The target is the DUF6883 domain-containing protein from Chromatiaceae.

Target sequence: MKIPNYSNAVVEARKVADYLLSLKHPEGESKARFFLGWGFSRRRWQLLASALTKHAEENDYSAAIQGKHGTKYVVVGSISAPKGTTPPIKTIWMVDDEEEYPRLITAYPES

Starting binder, a nanobody, with each chain numbered sequentially: DVQLQASGGGSVQAGGSLRLSCVASQNLPSEVQMGWYRQVPGSQRERVALIIGGVPTYAGSVEGRFTISRDNAKNSIYLQMNNLKPEDSAVYYCRAFLSRIYWGQGTQVTVSS

Computed backbone of the complex, before any changes:
């Protein structure tokens, strides 16, 4: 089962460029090392944004965690990386009770 | 508020081409996520193509046949649809994401055998 409204999932530009691909972000640095190592880059951050959007469309969620203001969904599956590998990743999406579309929270390697 | 005006739909025979246009009511920054979605009756809208900062991504079913492009000077995106198939028949919508999602009006594409 896909996350609700997966066709409309969004990945904010700053989440990718200033967090997932930023070695200077204190909470994102370890994630950035993986994505950069797989050939993603801040100069072409749009490639990672597009790949993460497709990740939610192509894979079922493995967990749904109900919170006070909405539900977080965990999606596990491979992405196609610029170096030609297909590493498994986990993506976390928020669907607020008031919002109709998933928004990316974070992403990192699966295991 | 952003308003989006989609146009360019019509009827063609299989193997034909169409070009869809979508004009935004204001200038949009290059990092805005813009795309084309399509819907057949009784189904959810599905993503056909997405363009983020000039980088396109396509649904597998249209890759190699469709091309999304953006003209910032005209506040427009386009979808060039080549080698059309009957399964491409749908209402096509353009979408922009800024702080929220904005949808254009649909434009009908009909491909006959």
């Amino acid at each position: 089962m896909k996350i609700p409204n997966y066709s409309n999932a969004v990945v904010e530009a700053r989440k990718v460029a200033d967090y997932l691909l930023s070695l200077k972000h204190p909470e994102g640095e370890s994630k950035a090392r993986f994505f950069l190592g797989w050939g993603f880059s801040r100069r072409r951050w749009q490639l990672l944004a597009s790949a993460l959007t497709k990740h939610a469309e192509e894979n079922d969620y493995s967990a749904a965690i109900q919170g006070k203001h909405g539900t977080k969904y965990v999606v596990v599956g491979s992405i196609s990386a610029p170096k030609g590998t297909t590493p498994p990743i986990k993506t976390i999406w928020m669907v607020d009770d008031e919002e109709e579309y998933p928004r990316l929270i974070t992403a990192y390697p699966e295991s | 508020d952003v308003q989006l005006q989609a146009s360019g739909g019509g009827s063609v025979q299989a193997g034909g081409s169409l070009r869809l246009s979508c004009v935004a009511s204001q200038n949009l920054p290059s990092e805005v996520q813009m795309g084309w979605y399509r819907q057949v009756p009784g189904s959810q809208r599905e993503r056909v193509a997405l363009i983020i900062g000039g980088v396109p991504t396509y649904a597998g079913s249209v890759e190699g046949r469709f091309t999304i492009s953006r003209d910032n000077a005209k506040n427009s995106i386009y979808l060039q649809m080549n080698n059309l198939k009957p399964e491409d028949s749908a209402v096509y919508y353009c979408r922009a994401f800024l702080s929220r999602i904005y949808w254009g009006q649909g434009t009908q594409v009909t491909v006959s055998s």

Every structure and every outcome on this page is computed; none has been measured in an experiment.

## Step 1: E31F

The predicted outcome of E31F for engagement of the target is a loss. The template stays as it is. Position 31 lies in CDR1, where the template's Glu31 rests against Ala13 and Trp45 of the target, both in helices. With Phe31 the model no longer places the side chain reliably, so its new contacts cannot be read. Phenylalanine is bulkier than glutamate and carries no charge, and one or both differences may be unwelcome here.

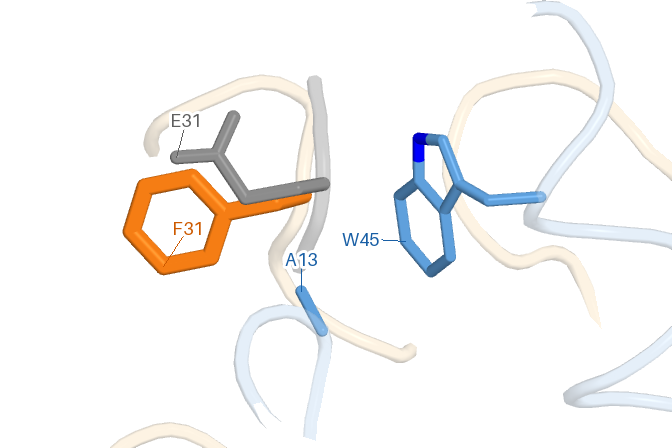
Close-up of E31F, with the old side chain in gray, the new one in orange, and the target's Ala13 and Trp45 in blue. These views use one predicted model apiece and draw its polar contacts as dashes; some don't hold up in repeat predictions, and the text doesn't count them.

## Step 2: G54D, P56A, F97Y

As far as predicted binding to the target goes, G54D, P56A and F97Y together are strongly beneficial. All three enter the template. In CDR2, Gly54 has no lasting contact with the target, whereas Asp54 forms a salt bridge with the target's Arg44, a natural pairing of opposite charges. Position 56, also in CDR2, has no steady contact before or after. In CDR3, Phe97 packs against the target's Val10, Glu12 and Tyr101; Tyr97 keeps the first two and gives up Tyr101. The new salt bridge is the clearest gain, but the three substitutions arrive together, so their shares cannot be separated.

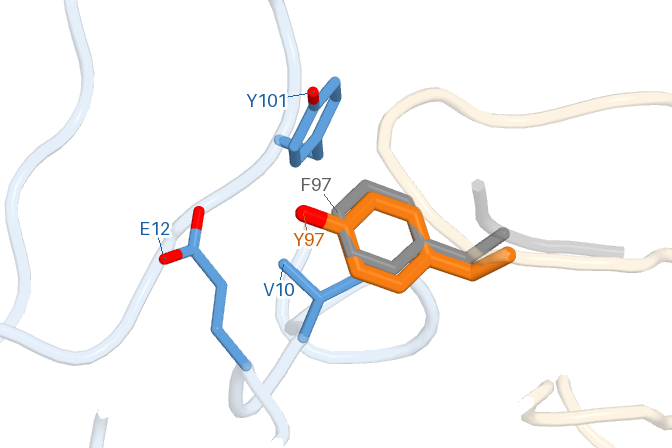
Close-up of F97Y beside the target's Val10, Glu12 and Tyr101.

## Step 3: Y97H

Change: Y97H. Predicted effect on the binder's hold on the target: looser. The template keeps Tyr97. This CDR3 residue lies against Val10 and Glu12 in a loop of the target. His97 still touches Val10 but loses Glu12. Histidine's ring is smaller than tyrosine's, which probably leaves it less surface to offer.

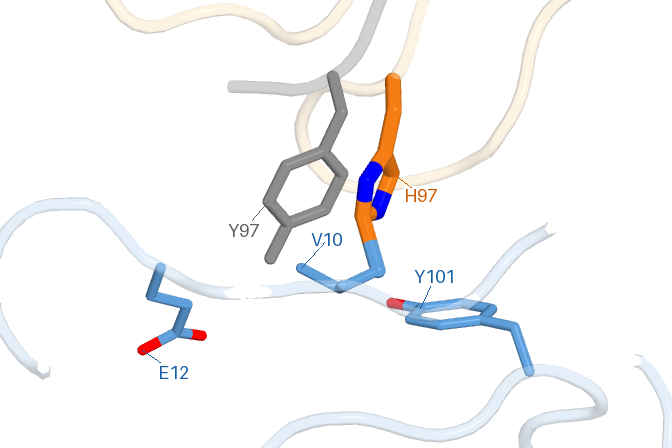
Close-up of Y97H beside the target's Val10, Glu12 and Tyr101.

## Step 4: Q33E

Computationally, the binder carrying Q33E binds far less favorably than the template, which is kept. In CDR1, the side chain of Gln33 hydrogen-bonds to the backbone of the target's Val11. Glu33 bonds to the target's Ser50 instead, and the whole pose shifts.

The effects spread. Binder Tyr37 loses its hydrogen bond to the backbone of target Ser7 and packs on Glu57; Leu50 leaves Thr53; Ile52 trades Trp45 for Leu47; and Gln44 gains a hydrogen bond to the backbone of Asn5. The substitution turns a neutral side chain into a negatively charged one, and that charge may be what the original site does not accommodate.

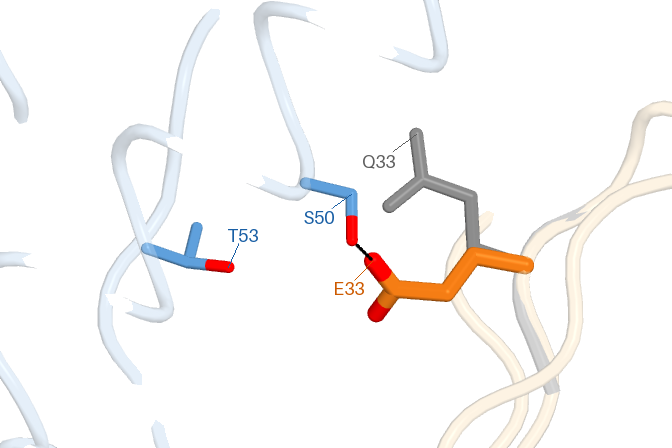
Close-up of Q33E, the old binder laid onto the new pose, with the target's Ser50 and Thr53.

## Step 5: L50A, I52R, Y97K

In the event of L50A, I52R and Y97K together, predicted affinity for the target will probably decrease by a wide margin. The template is unchanged. In it, two CDR2 residues meet target helices: Leu50 packs on Thr53, and Ile52 on Trp45, Gln46 and Ala49. Tyr97, in CDR3, covers Val10 and Glu12. The model settles on no dependable placement for any of the three replacements. Together they remove two greasy side chains and an aromatic one while adding two positive charges, but the step cannot say which change matters most.

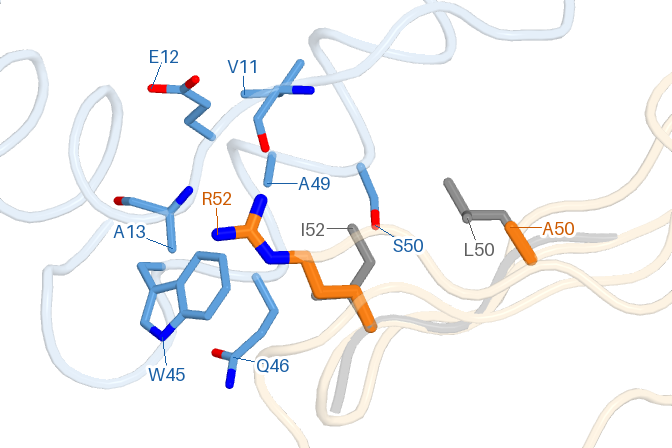
Close-up of I52R and L50A, the variant laid onto the earlier design's pose, with target residues including Trp45, Gln46, Ala49 and Ser50.

## Step 6: Y97N

The predicted outcome of Y97N for engagement of the target is a large loss. Tyr97 remains in the template. The contacts at stake are again those with the target's Val10 and Glu12, and the model cannot position Asn97 with any certainty. Asparagine is small and polar and has no aromatic ring, so it probably cannot replace the surface that tyrosine covers.

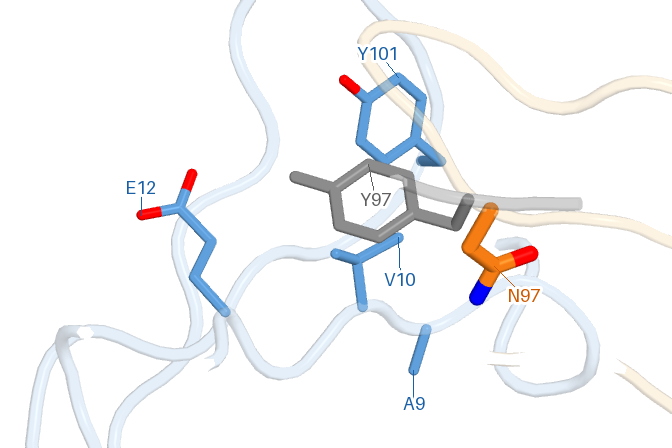
Close-up of Y97N beside the target's Ala9, Val10, Glu12 and Tyr101.

## Step 7: E31I, V55S, Y97L

As far as predicted binding to the target goes, E31I, V55S and Y97L together are strongly detrimental. None is carried forward. The template has Glu31 against the target's Ala13 and Trp45, Val55 against Gln46 and Leu47, and Tyr97 against Val10 and Glu12. All three replacements lack a trustworthy pose. Leu97 is hydrophobic but not aromatic, and Ser55 is smaller and more polar than valine; either could contribute to the loss, though nothing here isolates them.

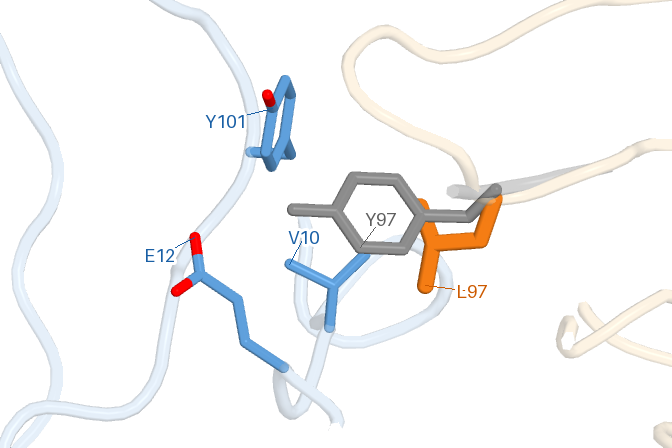
Close-up of Y97L, the variant laid onto the earlier design's pose, with the target's Val10, Glu12 and Tyr101.

## Step 8: L50M

Change: L50M. Predicted effect on the binder's hold on the target: neither tighter nor looser. The template keeps Leu50. This CDR2 side chain packs on the target's helical Thr53, and Met50 does the same. Leucine and methionine are both hydrophobic and similar in size, which probably explains why one can stand in for the other.

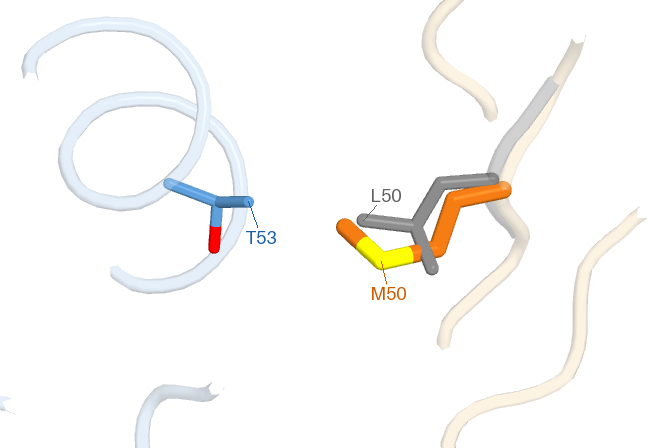
Close-up of L50M beside the target's Thr53.

## Step 9: V55L

Computationally, the binder carrying V55L binds far less favorably than the template, which retains Val55. That CDR2 residue packs on Gln46 and Leu47 in a target helix. Leu55 is just as hydrophobic in character but slightly larger, and the model finds no settled position for it. Space around this side chain may be tight.

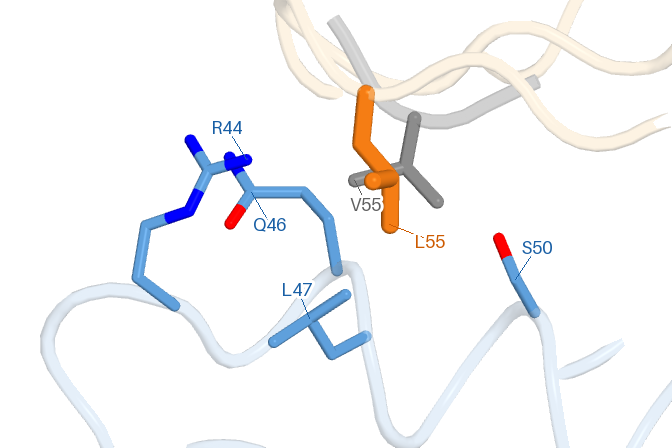
Close-up of V55L beside the target's Arg44, Gln46, Leu47 and Ser50.

## Step 10: I52L

In the event of I52L, predicted affinity for the target will probably decrease sharply. Ile52 stays in the template, where it packs on Trp45, Gln46 and Ala49 of the target from the middle of CDR2. Leucine has the same number of atoms and is equally greasy, yet Leu52 has no confident placement. Since only the branching of the side chain differs, shape seems to matter here as well as hydrophobicity.

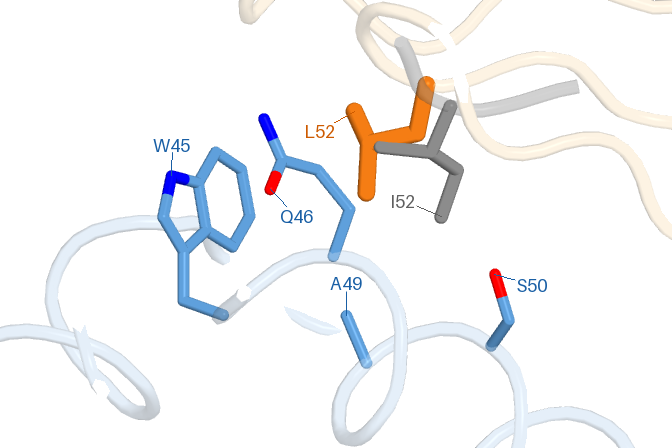
Close-up of I52L beside the target's Trp45, Gln46, Ala49 and Ser50.

## Step 11: Q33K, G53L, Y97H

The predicted outcome of Q33K, G53L and Y97H together for engagement of the target is a large loss. The template does not change. Before the substitutions, Gln33 bonds to the backbone of target Val11, Gly53 only grazes Gln46, and Tyr97 packs on Val10 and Glu12. Afterwards none of the three positions is modelled reliably. Y97H is already unfavorable alone, but by less than this, so the other two probably add to the damage in proportions that remain unknown.

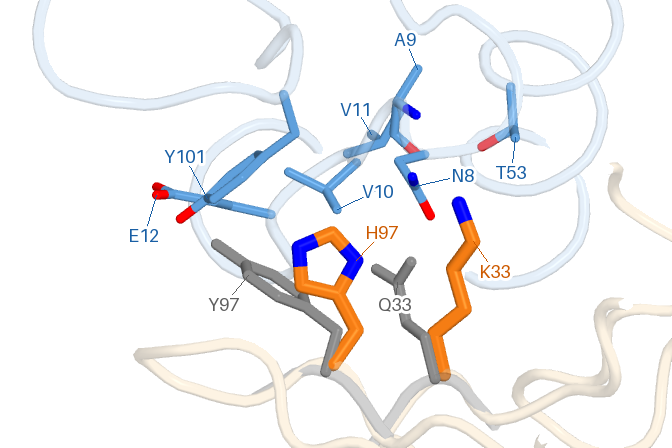
Close-up of Y97H and Q33K, the variant laid onto the earlier design's pose, with target residues including Val10, Val11, Glu12 and Thr53.

## Step 12: R95T

As far as predicted binding to the target goes, R95T is strongly detrimental, and Arg95 is kept. From CDR3, the arginine makes hydrogen bonds to both the backbone and the side chain of the target's loop residue Asn8. Thr95 has no dependable pose. Threonine is much shorter and uncharged, so it probably cannot reach the same partners.

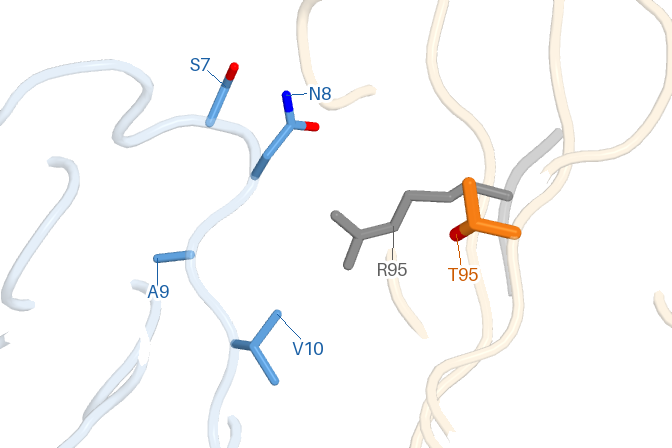
Close-up of R95T beside the target's Ser7, Asn8, Ala9 and Val10.

## Step 13: V55Q, Y97D, R100W

Change: V55Q, Y97D and R100W. Predicted effect on the binder's hold on the target: much looser. The template is retained. There, Val55 packs on the target's Gln46 and Leu47, Tyr97 on Val10 and Glu12, and Arg100, in CDR3, makes only slight contact with Tyr101. No replacement is placed with confidence. Asp97 would bring a negative charge near the target's Glu12, a plausible source of repulsion, but the step does not separate it from the other two.

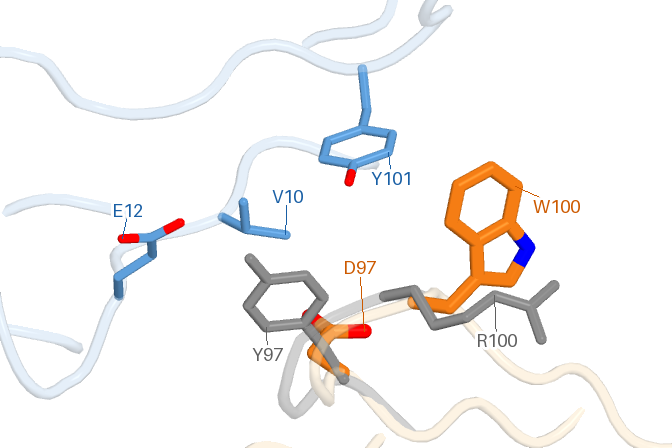
Close-up of Y97D and R100W, the variant laid onto the earlier design's pose, with the target's Val10, Glu12 and Tyr101.

## Step 14: I52N

Computationally, the binder carrying I52N binds far less favorably than the template, so Ile52 stays. The contacts in question are those with the target's Trp45, Gln46 and Ala49. Asn52 cannot be placed reliably. A polar amide is probably a poor substitute for a hydrophobic side chain against this helical surface.

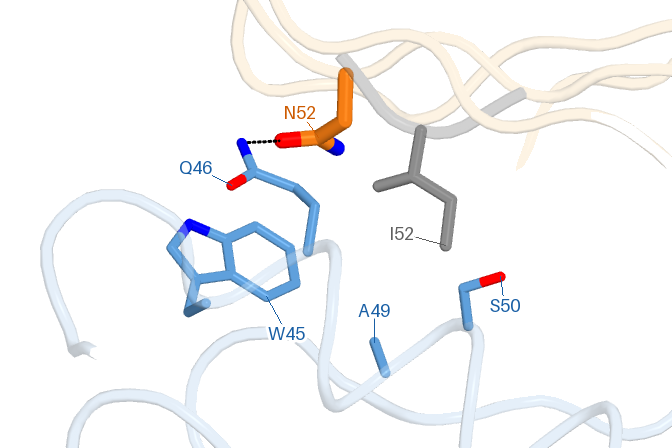
Close-up of I52N beside the target's Trp45, Gln46, Ala49 and Ser50.

## Step 15: I52T

In the event of I52T, predicted affinity for the target will probably decrease, though less severely than with Leu52 or Asn52. The template keeps Ile52. Thr52 still packs on the target's Trp45, and its backbone hydrogen-bonds to Gln46, but contact with Ala49 is gone.

Elsewhere, Gln44 gains a hydrogen bond to target Ser7, while Gln33 and Tyr37 lose theirs to the backbones of Val11 and Ser7, and Arg47 no longer packs on Glu57. Threonine is branched like isoleucine but smaller and more polar, which may be why it only partly replaces it.

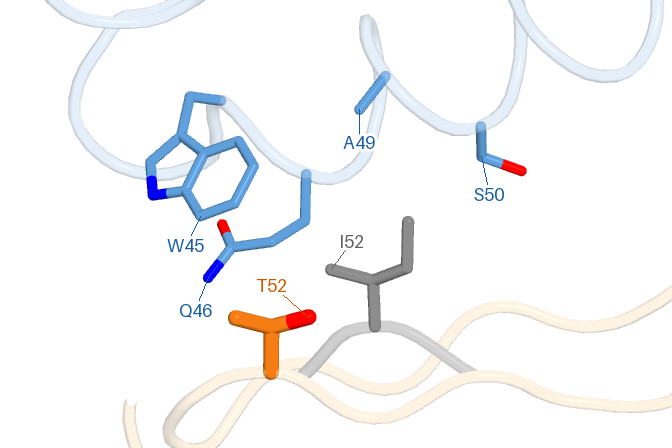
Close-up of I52T beside the target's Trp45, Gln46, Ala49 and Ser50.

## Step 16: Q33K, I52T, Y97K

The predicted outcome of Q33K, I52T and Y97K together for engagement of the target is a large loss. Nothing is carried forward. The template's Gln33 bond to Val11, the packing of Ile52 on the helix and that of Tyr97 on Val10 and Glu12 are all put at risk, and no new side chain has a credible pose. I52T alone costs less, so the two lysines probably make matters worse, but their separate effects are not resolved.

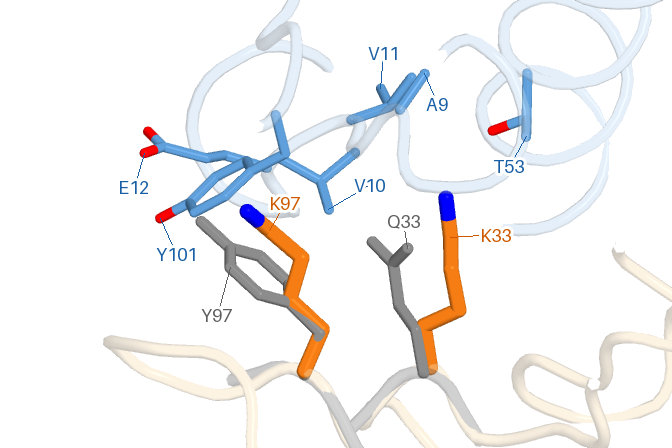
Close-up of Y97K and Q33K, the variant laid onto the earlier design's pose, with target residues including Val10, Val11, Glu12 and Tyr101.

## Step 17: L50I, D54G, Y97H

As far as predicted binding to the target goes, L50I, D54G and Y97H together are strongly detrimental. The template holds. D54G necessarily removes the side chain that forms the salt bridge with the target's Arg44; Leu50's packing on Thr53 and Tyr97's on Val10 and Glu12 are also disturbed, with none of the new residues confidently placed. Losing the charge pair is a likely contributor, and Y97H is unfavorable by itself, but the full drop cannot be divided among the three.

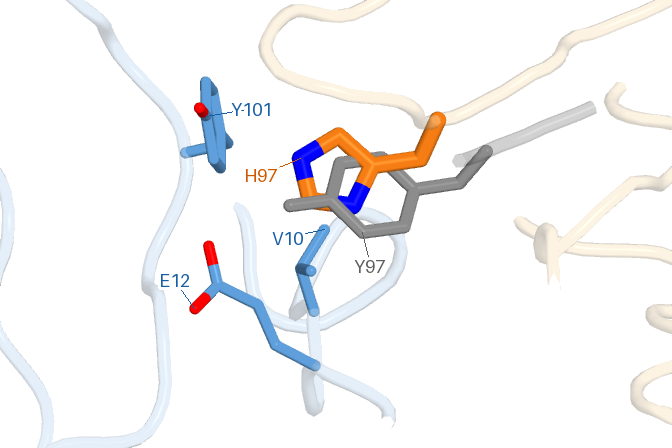
Close-up of Y97H beside the target's Val10, Glu12 and Tyr101.

## Step 18: I101H

Change: I101H. Predicted effect on the binder's hold on the target: tighter. His101 joins the template. In CDR3, Ile101 packs only on the target's Tyr101. His101 keeps that contact, adds packing on Asn8, and hydrogen-bonds to Asn8's backbone. Nearby, binder Arg47 gains a hydrogen bond to the backbone of Ser7 but stops packing on Glu57. Histidine is both aromatic and polar, so it can probably serve the tyrosine and the backbone at once.

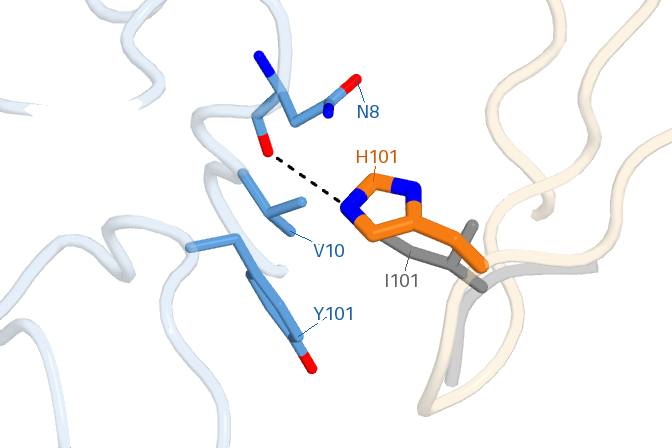
Close-up of I101H beside the target's Asn8, Val10 and Tyr101.

## Step 19: L50Q

Computationally, the binder carrying L50Q binds far less favorably than the template, which keeps Leu50. Gln50 still meets the target's Thr53, now through a hydrogen bond rather than packing. Away from the substitution, Tyr97 loses its hydrogen bond to Glu12. Polar glutamine probably suits this spot less than a hydrophobic side chain, though the contacts alone do not account for so large a drop.

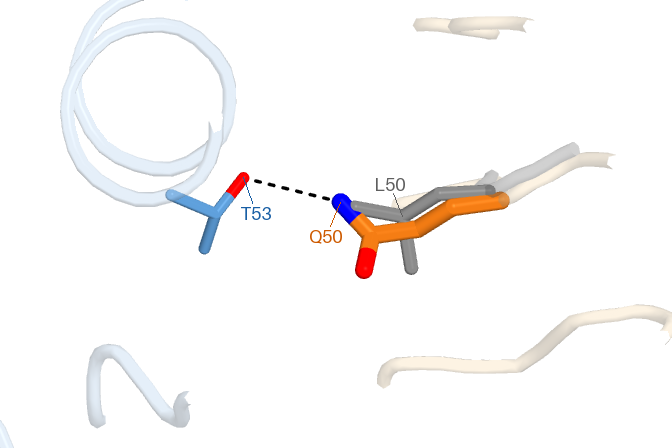
Close-up of L50Q beside the target's Thr53.

## The final design

The best design overall is the template from step 18, carrying G54D, P56A, F97Y and I101H. It is predicted to be far better than the starting binder, with moderate confidence in its interface.

Final binder sequence: DVQLQASGGGSVQAGGSLRLSCVASQNLPSEVQMGWYRQVPGSQRERVALIIGDVATYAGSVEGRFTISRDNAKNSIYLQMNNLKPEDSAVYYCRAYLSRHYWGQGTQVTVSS

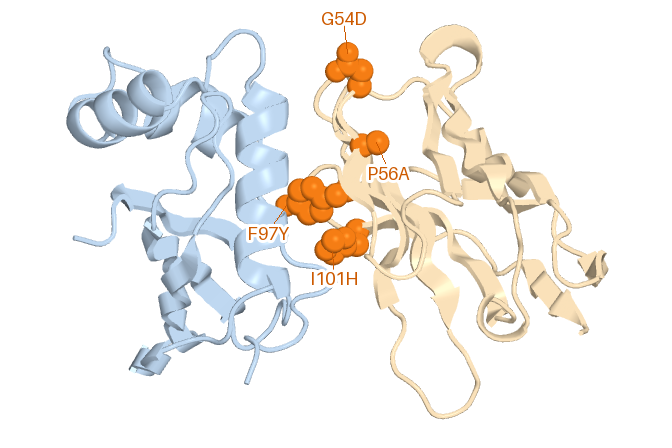
The whole final complex, target in pale blue and binder in pale orange, with the side chains that differ from the start as orange spheres.

## What this target wants from a binder

The predictions favor a hydrophobic CDR2 against the target's helices. Position 52 wants isoleucine: threonine is a partial substitute, while leucine and asparagine do much worse. Position 55 favors valine, and even leucine is costly. Position 50 accepts leucine or methionine but not glutamine. At 54, aspartate pairs with the target's Arg44; this looks valuable, although it is only ever gained or lost alongside other substitutions.

Along the target's loops, polar and aromatic groups do the work. Gln33 should stay neutral: glutamate is harmful, and lysine appears only in losing combinations. Arg95 reaches Asn8, and threonine does not replace it. Position 97 favors tyrosine over histidine and, more strongly, over asparagine; its advantage over the original phenylalanine is not isolated. Histidine at 101 combines ring packing with a hydrogen bond. Glutamate at 31 is preferred to phenylalanine.

Framework residues Tyr37 and Arg47 also touch the target but are never varied, and the effect of alanine at 56 remains open. Overall, the predictions favor keeping the CDR2 side chains close to their present size and shape, and avoiding small or non-aromatic replacements at 97.